Side-chain changes in an antibody Fv against UniProt O46895

The target is the protein with UniProt accession O46895: MGSNKIKNLVQYEIQDFVSLNKMDTKSHDSLNLNVSKKSRYLLHRVLTNQLINNRSGNACTKTRSEVEGGGKKPWKQKGTGNARAGSSNSPLWKGGGVTFGPKPRTFSNKTNKKERLLALTTALYLKSNNTKVINLDNLDFTNLKTRDLVIKCSNLIENYKKDQKILFVAEPTASGLWRYVKNISNVDLIYTTGLDLKKILQAHHIIFTCKALNDVKEVFNEQ

The starting antibody Fv, numbered sequentially along each chain (H: for heavy, L: for light, no prefix for target residues): VH: EVQLVESGGGLVKPGGSLRLSCAASGFTFDDYYMHWVRQAPGKGLEWVGEIYPSSGFTDYNEKFKSRFTISLDNSKNTLYLQMGSLRAEDTAVYYCARESFTLYDNGPGHYFDSWGQGTTVTVSS VL: DIVMTQSPDSLAVSLGERATISCKASQSVDYSGSSYMNWYQQKPGQPPKLLIYDASNRATGIPARFSGSGSGTDFTLTISSLEPEDFATYYCQQSSDLPYTFGQGTKLEIK

This is the structural model for those sequences.
């Protein structure tokens, strides 16, 4: 068993965000997503490392909880099965109670990059039934109101609940979208240049722009 | 309150087919891996397979992979087990179970925190 | 598949005494510093009930007399002072790799 991953084709129906009357439309796009055979364990490990690095990785800007939190869990969950990586320090850093020689960072960065990429593609696969792709080409940002964006999201997402988090994934040139998203408490945005595992996992619904979907095809081809 | 209610068990002849249902309530169905686990009379527990509702991703014990299919209907919060080519050794109580892990919870545990009461399948000529 | 072997197959213990059940996995069930070993109690005619998760964490509502320990391949469930309601069959279960697998069970009888 040489491979710890399985490649999966996921298809998405492309919807026009302006009209949302795409039930008769046959436009589709797809991703080939590598999925870890140990998906839950990979996601937990990579997320835990991200949370530890966010608390401690700013050597010049450490917070009190980072300094205090050696064995503490960084997550605010229900308490069962929660992160053992609640340590405030990366397992590879001396702040985590383990001190190693110089510069594992260069080798660890390459390993972590492949592992992080596999976690991203795995997470996107596991959320594929809650992922939509939209076309924004006809959207006039100068006439769009925040209220209109909320309504369009509620129409796009079946059984939408206001307390569920929505994550837009957009191309870097879609800066106009941020102005509306920032005003909606349950909606967040990431760009394809900064894919974020925590935000993907925390989102109940994910909305790609068509251009963002094309961008991630390039990112995921490095696998 | 989390509730899992299995149904669809009964008597079936060898070579026959049966579809079991598990109605879920009291939690967000999309968030959890759902599993089928069986127990033959007087025997231990045996994992059948799983499904993650948000992707439709399934995985099976290889023993059952060719004959059993796990599916769901998110609009009804219902899990299904389609069993085909049934054999006498498939006689068991079939449980649906919820795994504790969610993608929204960064908790580590992978255990069955909720079980249904089970539905009995008897395969007999 | 990871084979889970419990010992003993059955155990008779007097009320108020200590019961110890062991579970051995055919390979390590550790991943990233966690031991993915769970324990369930099952009474006749009932579904299994979670007692212990991740080797040593007591599930909500489980009395303090139940404890778990171990790592890697060797795990133990201990009931420190046996009560009448503890008459049941106990299963260990690994959740480190698919297929999830259970031990064959240990029937605990009150002597």
């Amino acid at each position: 068993m040489g491979s710890n991953k399985i490649k999966n084709l996921v298809q998405y129906e492309i919807q026009d965000f302006v009209s949302l009357n795409k039930m008769d439309t046959k436009s589709h796009d797809s991703l080939n997503l590598n999925v870890s055979k140990k998906s839950r364990y990979l996601l937990h490990r990579v997320l835990t490392n991200q949370l530890i690095n966010n608390r401690s990785g700013n050597a010049c800007t450490k917070t009190r909880s980072e300094v205090e939190g050696g064995g503490k869990k960084p997550w605010k969950q229900k308490g069962t099965g929660n992160a053992r990586a609640g340590s405030s320090n990366s397992p590879l850093w001396k702040g985590g109670g383990v001190t190693f020689g110089p510069k594992p960072r260069t080798f660890s960065n390459k390993t972590n990059k492949k592992e992080r990429l596999l976690a991203l593609t795995t997470a996107l696969y596991l959320k594929s039934n809650n992922t939509k792709v939209i076309n924004l080409d006809n959207l006039d940002f100068t006439n769009l109101k925040t209220r209109d964006l909320v309504i369009k999201c509620s129409n796009l997402i079946e059984n939408y609940k206001k307390d569920q988090k929505i994550l837009f994934v957009a191309e870097p040139t879609a800066s106009g979208l941020w102005r509306y998203v920032k005003n909606i408490s349950n909606v967040d945005l990431i760009y394809t240049t900064g894919l974020d595992l925590k935000k993907i996992l925390q989102a109940h619904h994910i909305i790609f722009t068509c251009k963002a979907l094309n961008d991630v095809k390039e990112v995921f081809n490095e696998q | 309150e989390v509730q899992l209610v299995e149904s669809g068990g009964g008597l079936v002849k060898p070579g026959g087919s049966l579809r079991l249902s598990c109605a879920a309530s009291g939690f967000t169905f999309d968030d959890y891996y759902m599993h089928w686990v069986r127990q033959a009379p007087g025997k231990g527990l045996e994992w059948v397979g799983e499904i993650y509702p948000s992707s439709g991703f399934t995985d099976y014990n290889e023993k059952f992979k060719s004959r059993f299919t796990i599916s769901l209907d998110n609009s009804k919060n219902t899990l299904y087990l389609q069993m085909g080519s049934l054999r006498a050794e498939d006689t068991a109580v079939y449980y649906c179970a919820r795994e504790s892990f969610t993608l929204y919870d960064n908790g580590p545990g992978h255990y069955f925190d909720s079980w249904g009461q089970g539905t009995t399948v008897t395969v007999s000529s | 598949d990871i084979v889970m072997t419990q010992s003993p197959d059955s155990l008779a213990v007097s009320l108020g005494e200590r019961a110890t059940i062991s579970c051995k996995a055919s390979q390590s069930v550790d991943y990233s510093g966690s031991s993915y070993m769970n324990w369930y109690q099952q009474k006749p005619g009932q579904p299994p009930k979670l007692l212990i998760y991740d080797a040593s964490n007591r599930a909500t509502g489980i009395p303090a007399r139940f404890s778990g320990s171990g790592s890697g391949t060797d795990f133990t469930l201990t009931i420190s002072s046996l009560e009448p309601e503890d008459f049941a069959t106990y299963y260990c279960q690994q959740s480190s790799d698919l297929p999830y697998t259970f031990g064959q069970g240990t029937k605990l009888e009150i002597k």

All structures and binding effects here come from computation, not from measurement.

Round 1 makes H:F101Q in CDR-H3, and the short version is no predicted change in binding. The phenylalanine rests against target R40, while the glutamine variant cannot be placed reliably, so contacts do not explain the tie. The starting design remains the parent, the best design so far.

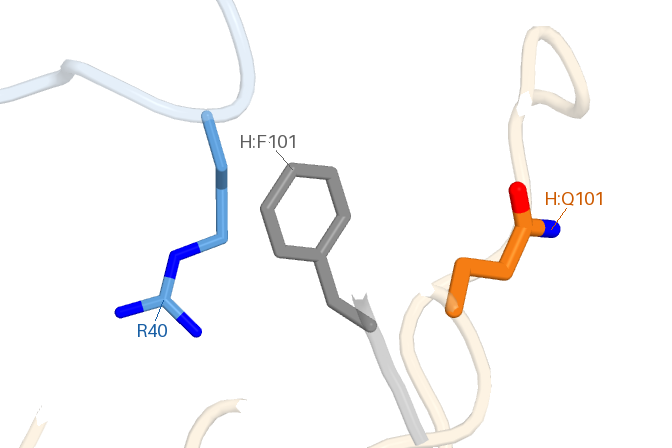
H:F101Q beside target R40, with the old side chain gray, the new one orange and target residues blue. Only one of the repeated predictions is pictured each time, with dashes for its possible hydrogen bonds; the text follows the consensus of the predictions, so the two can differ.

Upon H:N106S, also in CDR-H3, the complex is predicted to form about as readily as before. Asparagine touches target L47. In a shifted pose, serine meets T48 and hydrogen-bonds to N89 and, through its backbone, to H44. Several CDR-H2 contacts disappear, perhaps offsetting these gains. The parent stays.

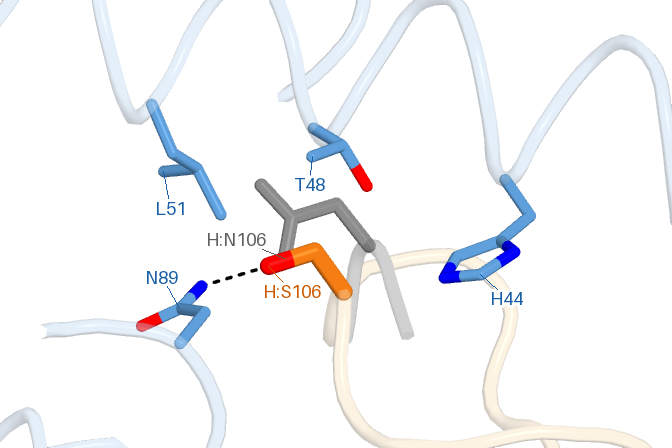
H:N106S with target H44, T48, L51 and N89, the old binder overlaid on the new pose.

Round 3 tries H:N106H, and the computed verdict is inconsequential. Histidine keeps L47 and adds L201, while contacts elsewhere are traded: H:Y104 gains a hydrogen bond to K127, and H:Y52 leaves L126. The change is not kept.

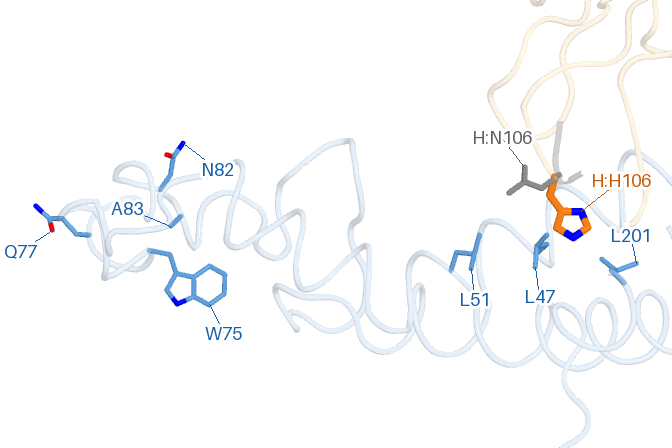
H:N106H among target residues including L47, L51, W75 and L201.

For H:N106Y in round 4, the prediction in brief is better binding. The pose shifts, and tyrosine lies against target H44 where asparagine touched L47. Nearby H:Y104 gains K127 and L201 but loses A203. A large aromatic ring may cover this target helix better than asparagine, serine or histidine can, though the rearrangement could also contribute. This variant becomes the parent.

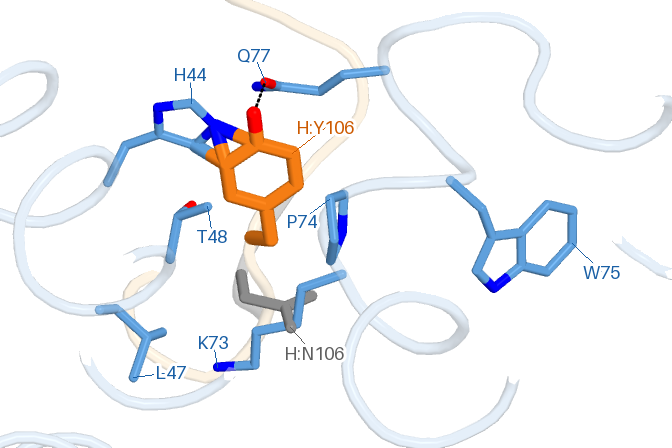
H:N106Y with target residues including H44, L47, T48 and W75.

With H:D59F in CDR-H2, the complex is expected to form far less readily. The aspartate has no consistent target contact, and the variant has no dependable pose, so direct contacts do not explain the loss. A bulky hydrophobic ring might disturb the neighbouring binder residues. Aspartate stays.

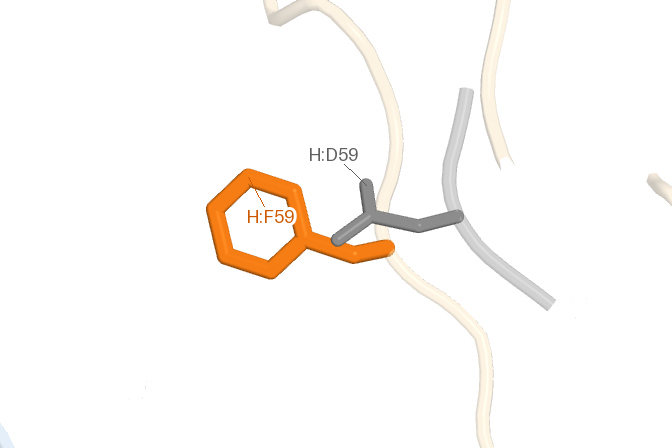
H:D59F, with no target residue near enough to draw.

Round 6 tests L:S32R in CDR-L1, and the modelled verdict is strongly detrimental. Serine only grazes target R45, and the arginine variant cannot be positioned with confidence. A long, positive side chain beside another arginine plausibly brings crowding and repulsion. The parent is unchanged.

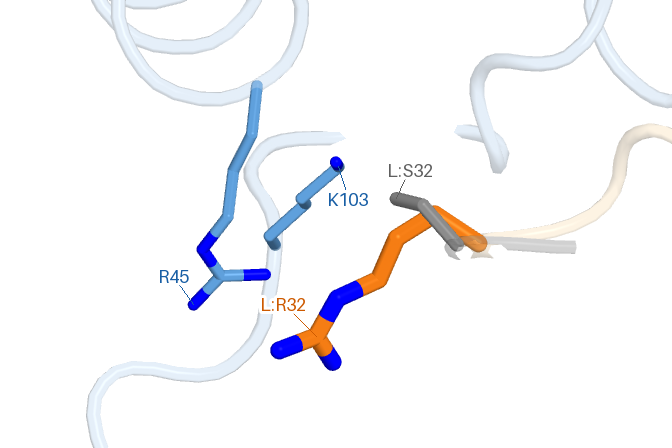
L:S32R near target R45 and K103.

Round 7 makes H:F57W in CDR-H2, and the short version is much better predicted binding. Phenylalanine touches target Y125 and L126, whereas tryptophan keeps Y125 and reaches the strand residues I6 and V35. The larger ring appears to bridge hydrophobic surfaces on helix and strands. Elsewhere, H:Y33 gains a hydrogen bond to S39, and backbone bonding to N129 passes from H:S55 to H:P53 and H:S54. The new parent carries H:F57W/H:N106Y.

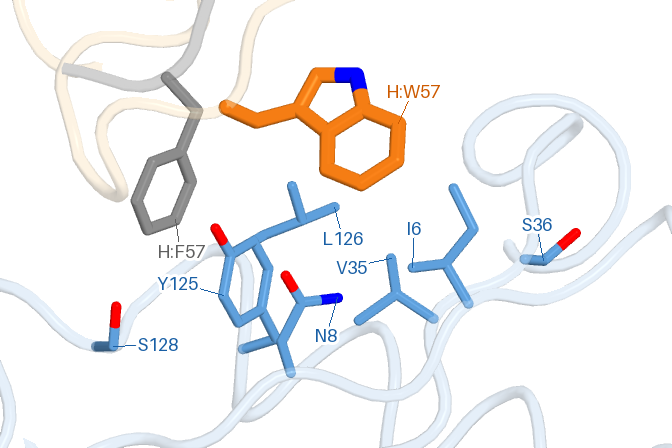
H:F57W with target residues including I6, V35, Y125 and L126.

Upon H:H110W in CDR-H3, the modelled complex forms about as readily as the parent's. Tryptophan retains the histidine's contacts with R40 and Y41 and adds H44. However, H:E99 loses its close fit against R40, and H:K65 approaches the similarly charged K37, so gains and costs may cancel. The change is dropped.

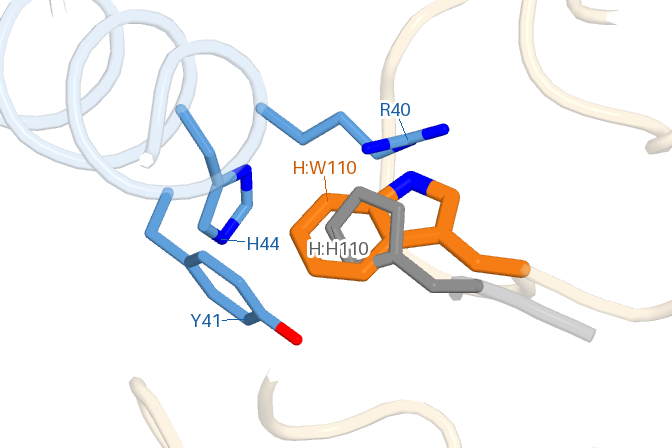
H:H110W with target R40, Y41 and H44.

Round 9 tries H:H110D, and the predicted effect is severely detrimental. The ring lying against R40 and Y41 is gone, and no trustworthy pose emerges. An acid near an arginine sounds attractive, but the short carboxylate probably cannot replace a ring's surface, and it is costly to strip of water. The parent stands.

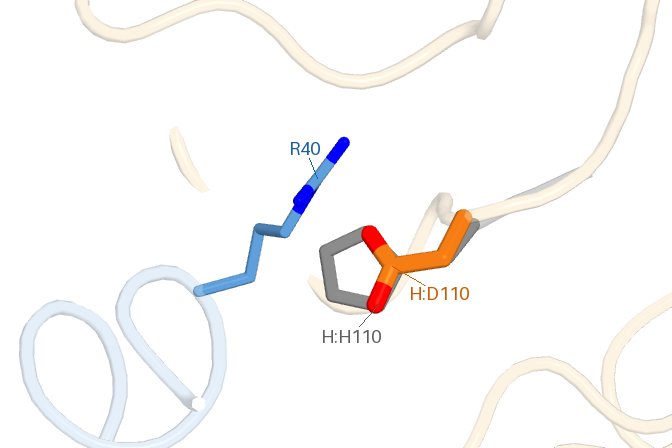
H:H110D and target R40, with the old binder superimposed on the new pose.

For H:Y33L in CDR-H1, the prediction in brief is far worse binding. Tyrosine both hydrogen-bonds to S39 and leans on R40. The leucine variant's placement is uncertain, but it has neither a hydroxyl nor a flat face to offer the arginine, which may account for the loss. Tyrosine is retained.

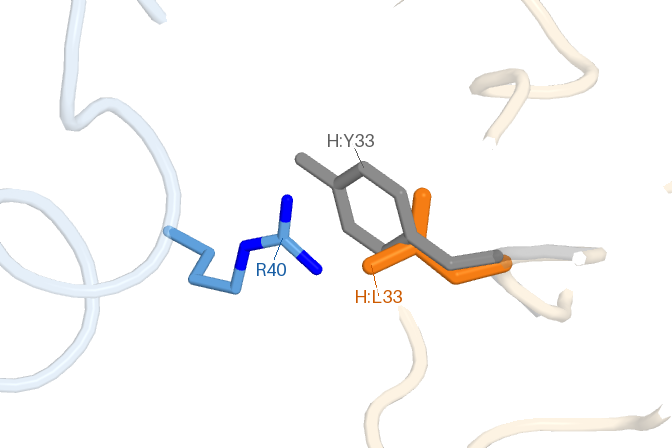
H:Y33L and target R40, with the old binder laid over the new pose.

With H:H110Y in round 11, the complex is predicted to form more readily. Tyrosine preserves the contacts with R40 and Y41 and adds a hydrogen bond to the R40 backbone, although L:Y36 loses touch with Y41. Comparison with histidine, tryptophan and aspartate suggests that a ring maintains this site and a well-placed hydroxyl improves it. The parent now carries H:F57W/H:N106Y/H:H110Y.

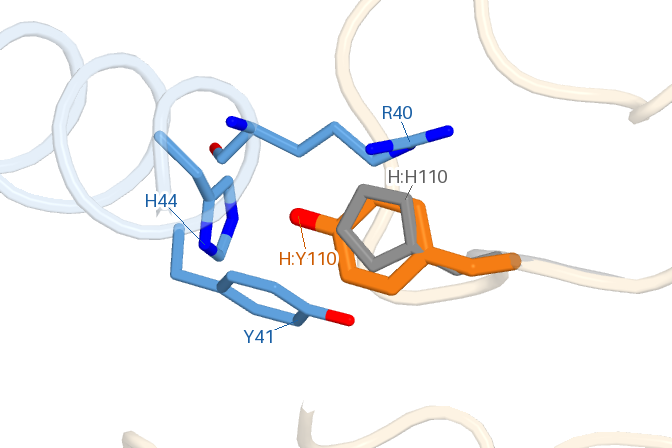
H:H110Y with target R40, Y41 and H44.

Round 12 tests H:P53Y in CDR-H2, and the computed verdict is strongly detrimental. Both residues bond to N129 through their backbone, so that contact does not explain it. Neighbouring serines gain backbone bonds, but H:L103 loses L201, H:Y104 loses Q202, and L:Y100 loses its hydrogen bond to R40. Proline's rigidity may hold the loop in a shape that suits the wider interface. The parent keeps it.

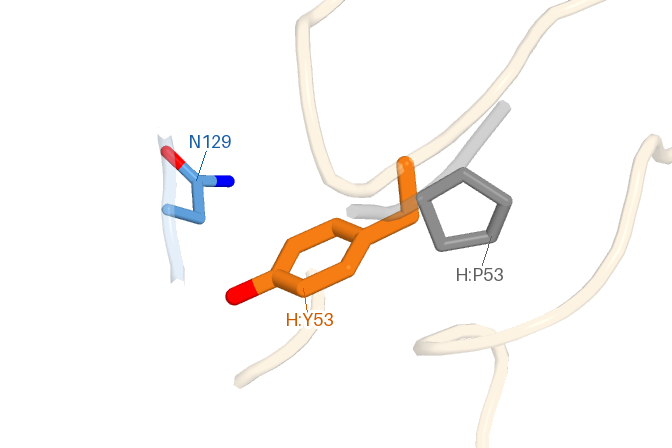
H:P53Y beside target N129.

Round 13 makes L:Y31F in CDR-L1, and the short version is essentially unchanged predicted binding. Removing the hydroxyl removes a hydrogen bond to the Y41 backbone, but the ring still touches Y41 and now meets H44 and R45. That broader contact may compensate. The change is not carried forward.

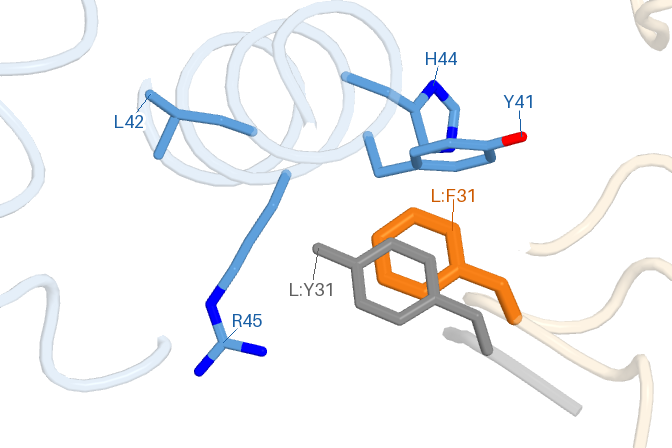
L:Y31F with target Y41, L42, H44 and R45.

Upon H:P108L in CDR-H3, the complex is expected to form slightly less readily. Neither residue contacts the target consistently, so the effect is probably indirect, through loop shape. H:Y106 gains T48, while H:W57 loses K37 and L:Y100 loses its bond to R40. Proline stays.

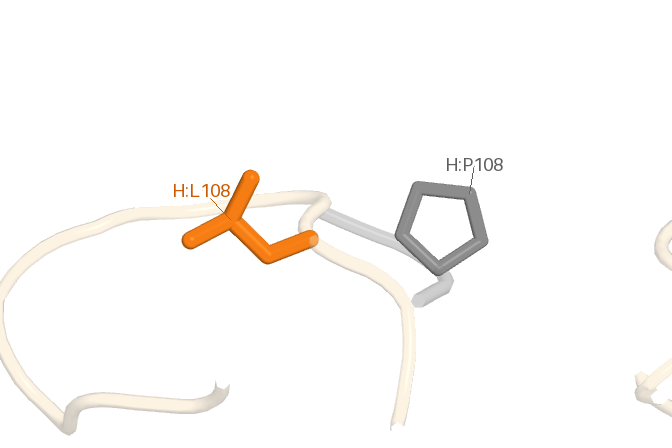
H:P108L, the old binder overlaid on the new pose, with no target residue close enough to show.

The best design overall is H:F57W/H:N106Y/H:H110Y. It is predicted to bind far better than the start, with moderate confidence in its modelled interface.

Its sequence: VH: EVQLVESGGGLVKPGGSLRLSCAASGFTFDDYYMHWVRQAPGKGLEWVGEIYPSSGWTDYNEKFKSRFTISLDNSKNTLYLQMGSLRAEDTAVYYCARESFTLYDYGPGYYFDSWGQGTTVTVSS VL: DIVMTQSPDSLAVSLGERATISCKASQSVDYSGSSYMNWYQQKPGQPPKLLIYDASNRATGIPARFSGSGSGTDFTLTISSLEPEDFATYYCQQSSDLPYTFGQGTKLEIK

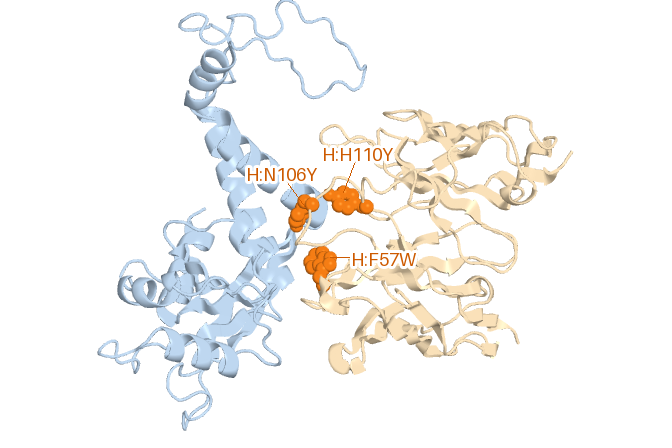
The final complex, with the target pale blue, the binder pale orange and the side chains of H:F57W/H:N106Y/H:H110Y as orange spheres.

The predictions favor a binder that surrounds target R40 with acids and rings. H:E50 and H:E99 form salt bridges to it, H:Y33, H:F101 and H:Y110 lie against it, and L:Y100 adds a hydrogen bond. Among the residues tried, tyrosine is preferred at H:33 and H:110, whereas H:101 tolerates glutamine. Beside Y41, either tyrosine or phenylalanine serves at L:31.

They also favor large aromatics on the flanking surfaces: tryptophan at H:57 against I6, V35, K37 and Y125, and tyrosine at H:106, which in the final model meets L43, H44, L47 and L201. H:L103, H:Y104 and the CDR-H2 backbone bonds to N129 extend the interface. The predictions argue against aspartate at H:110, leucine at H:33, arginine at L:32 and phenylalanine at H:59. They prefer proline strongly over tyrosine at H:53, and slightly over leucine at H:108.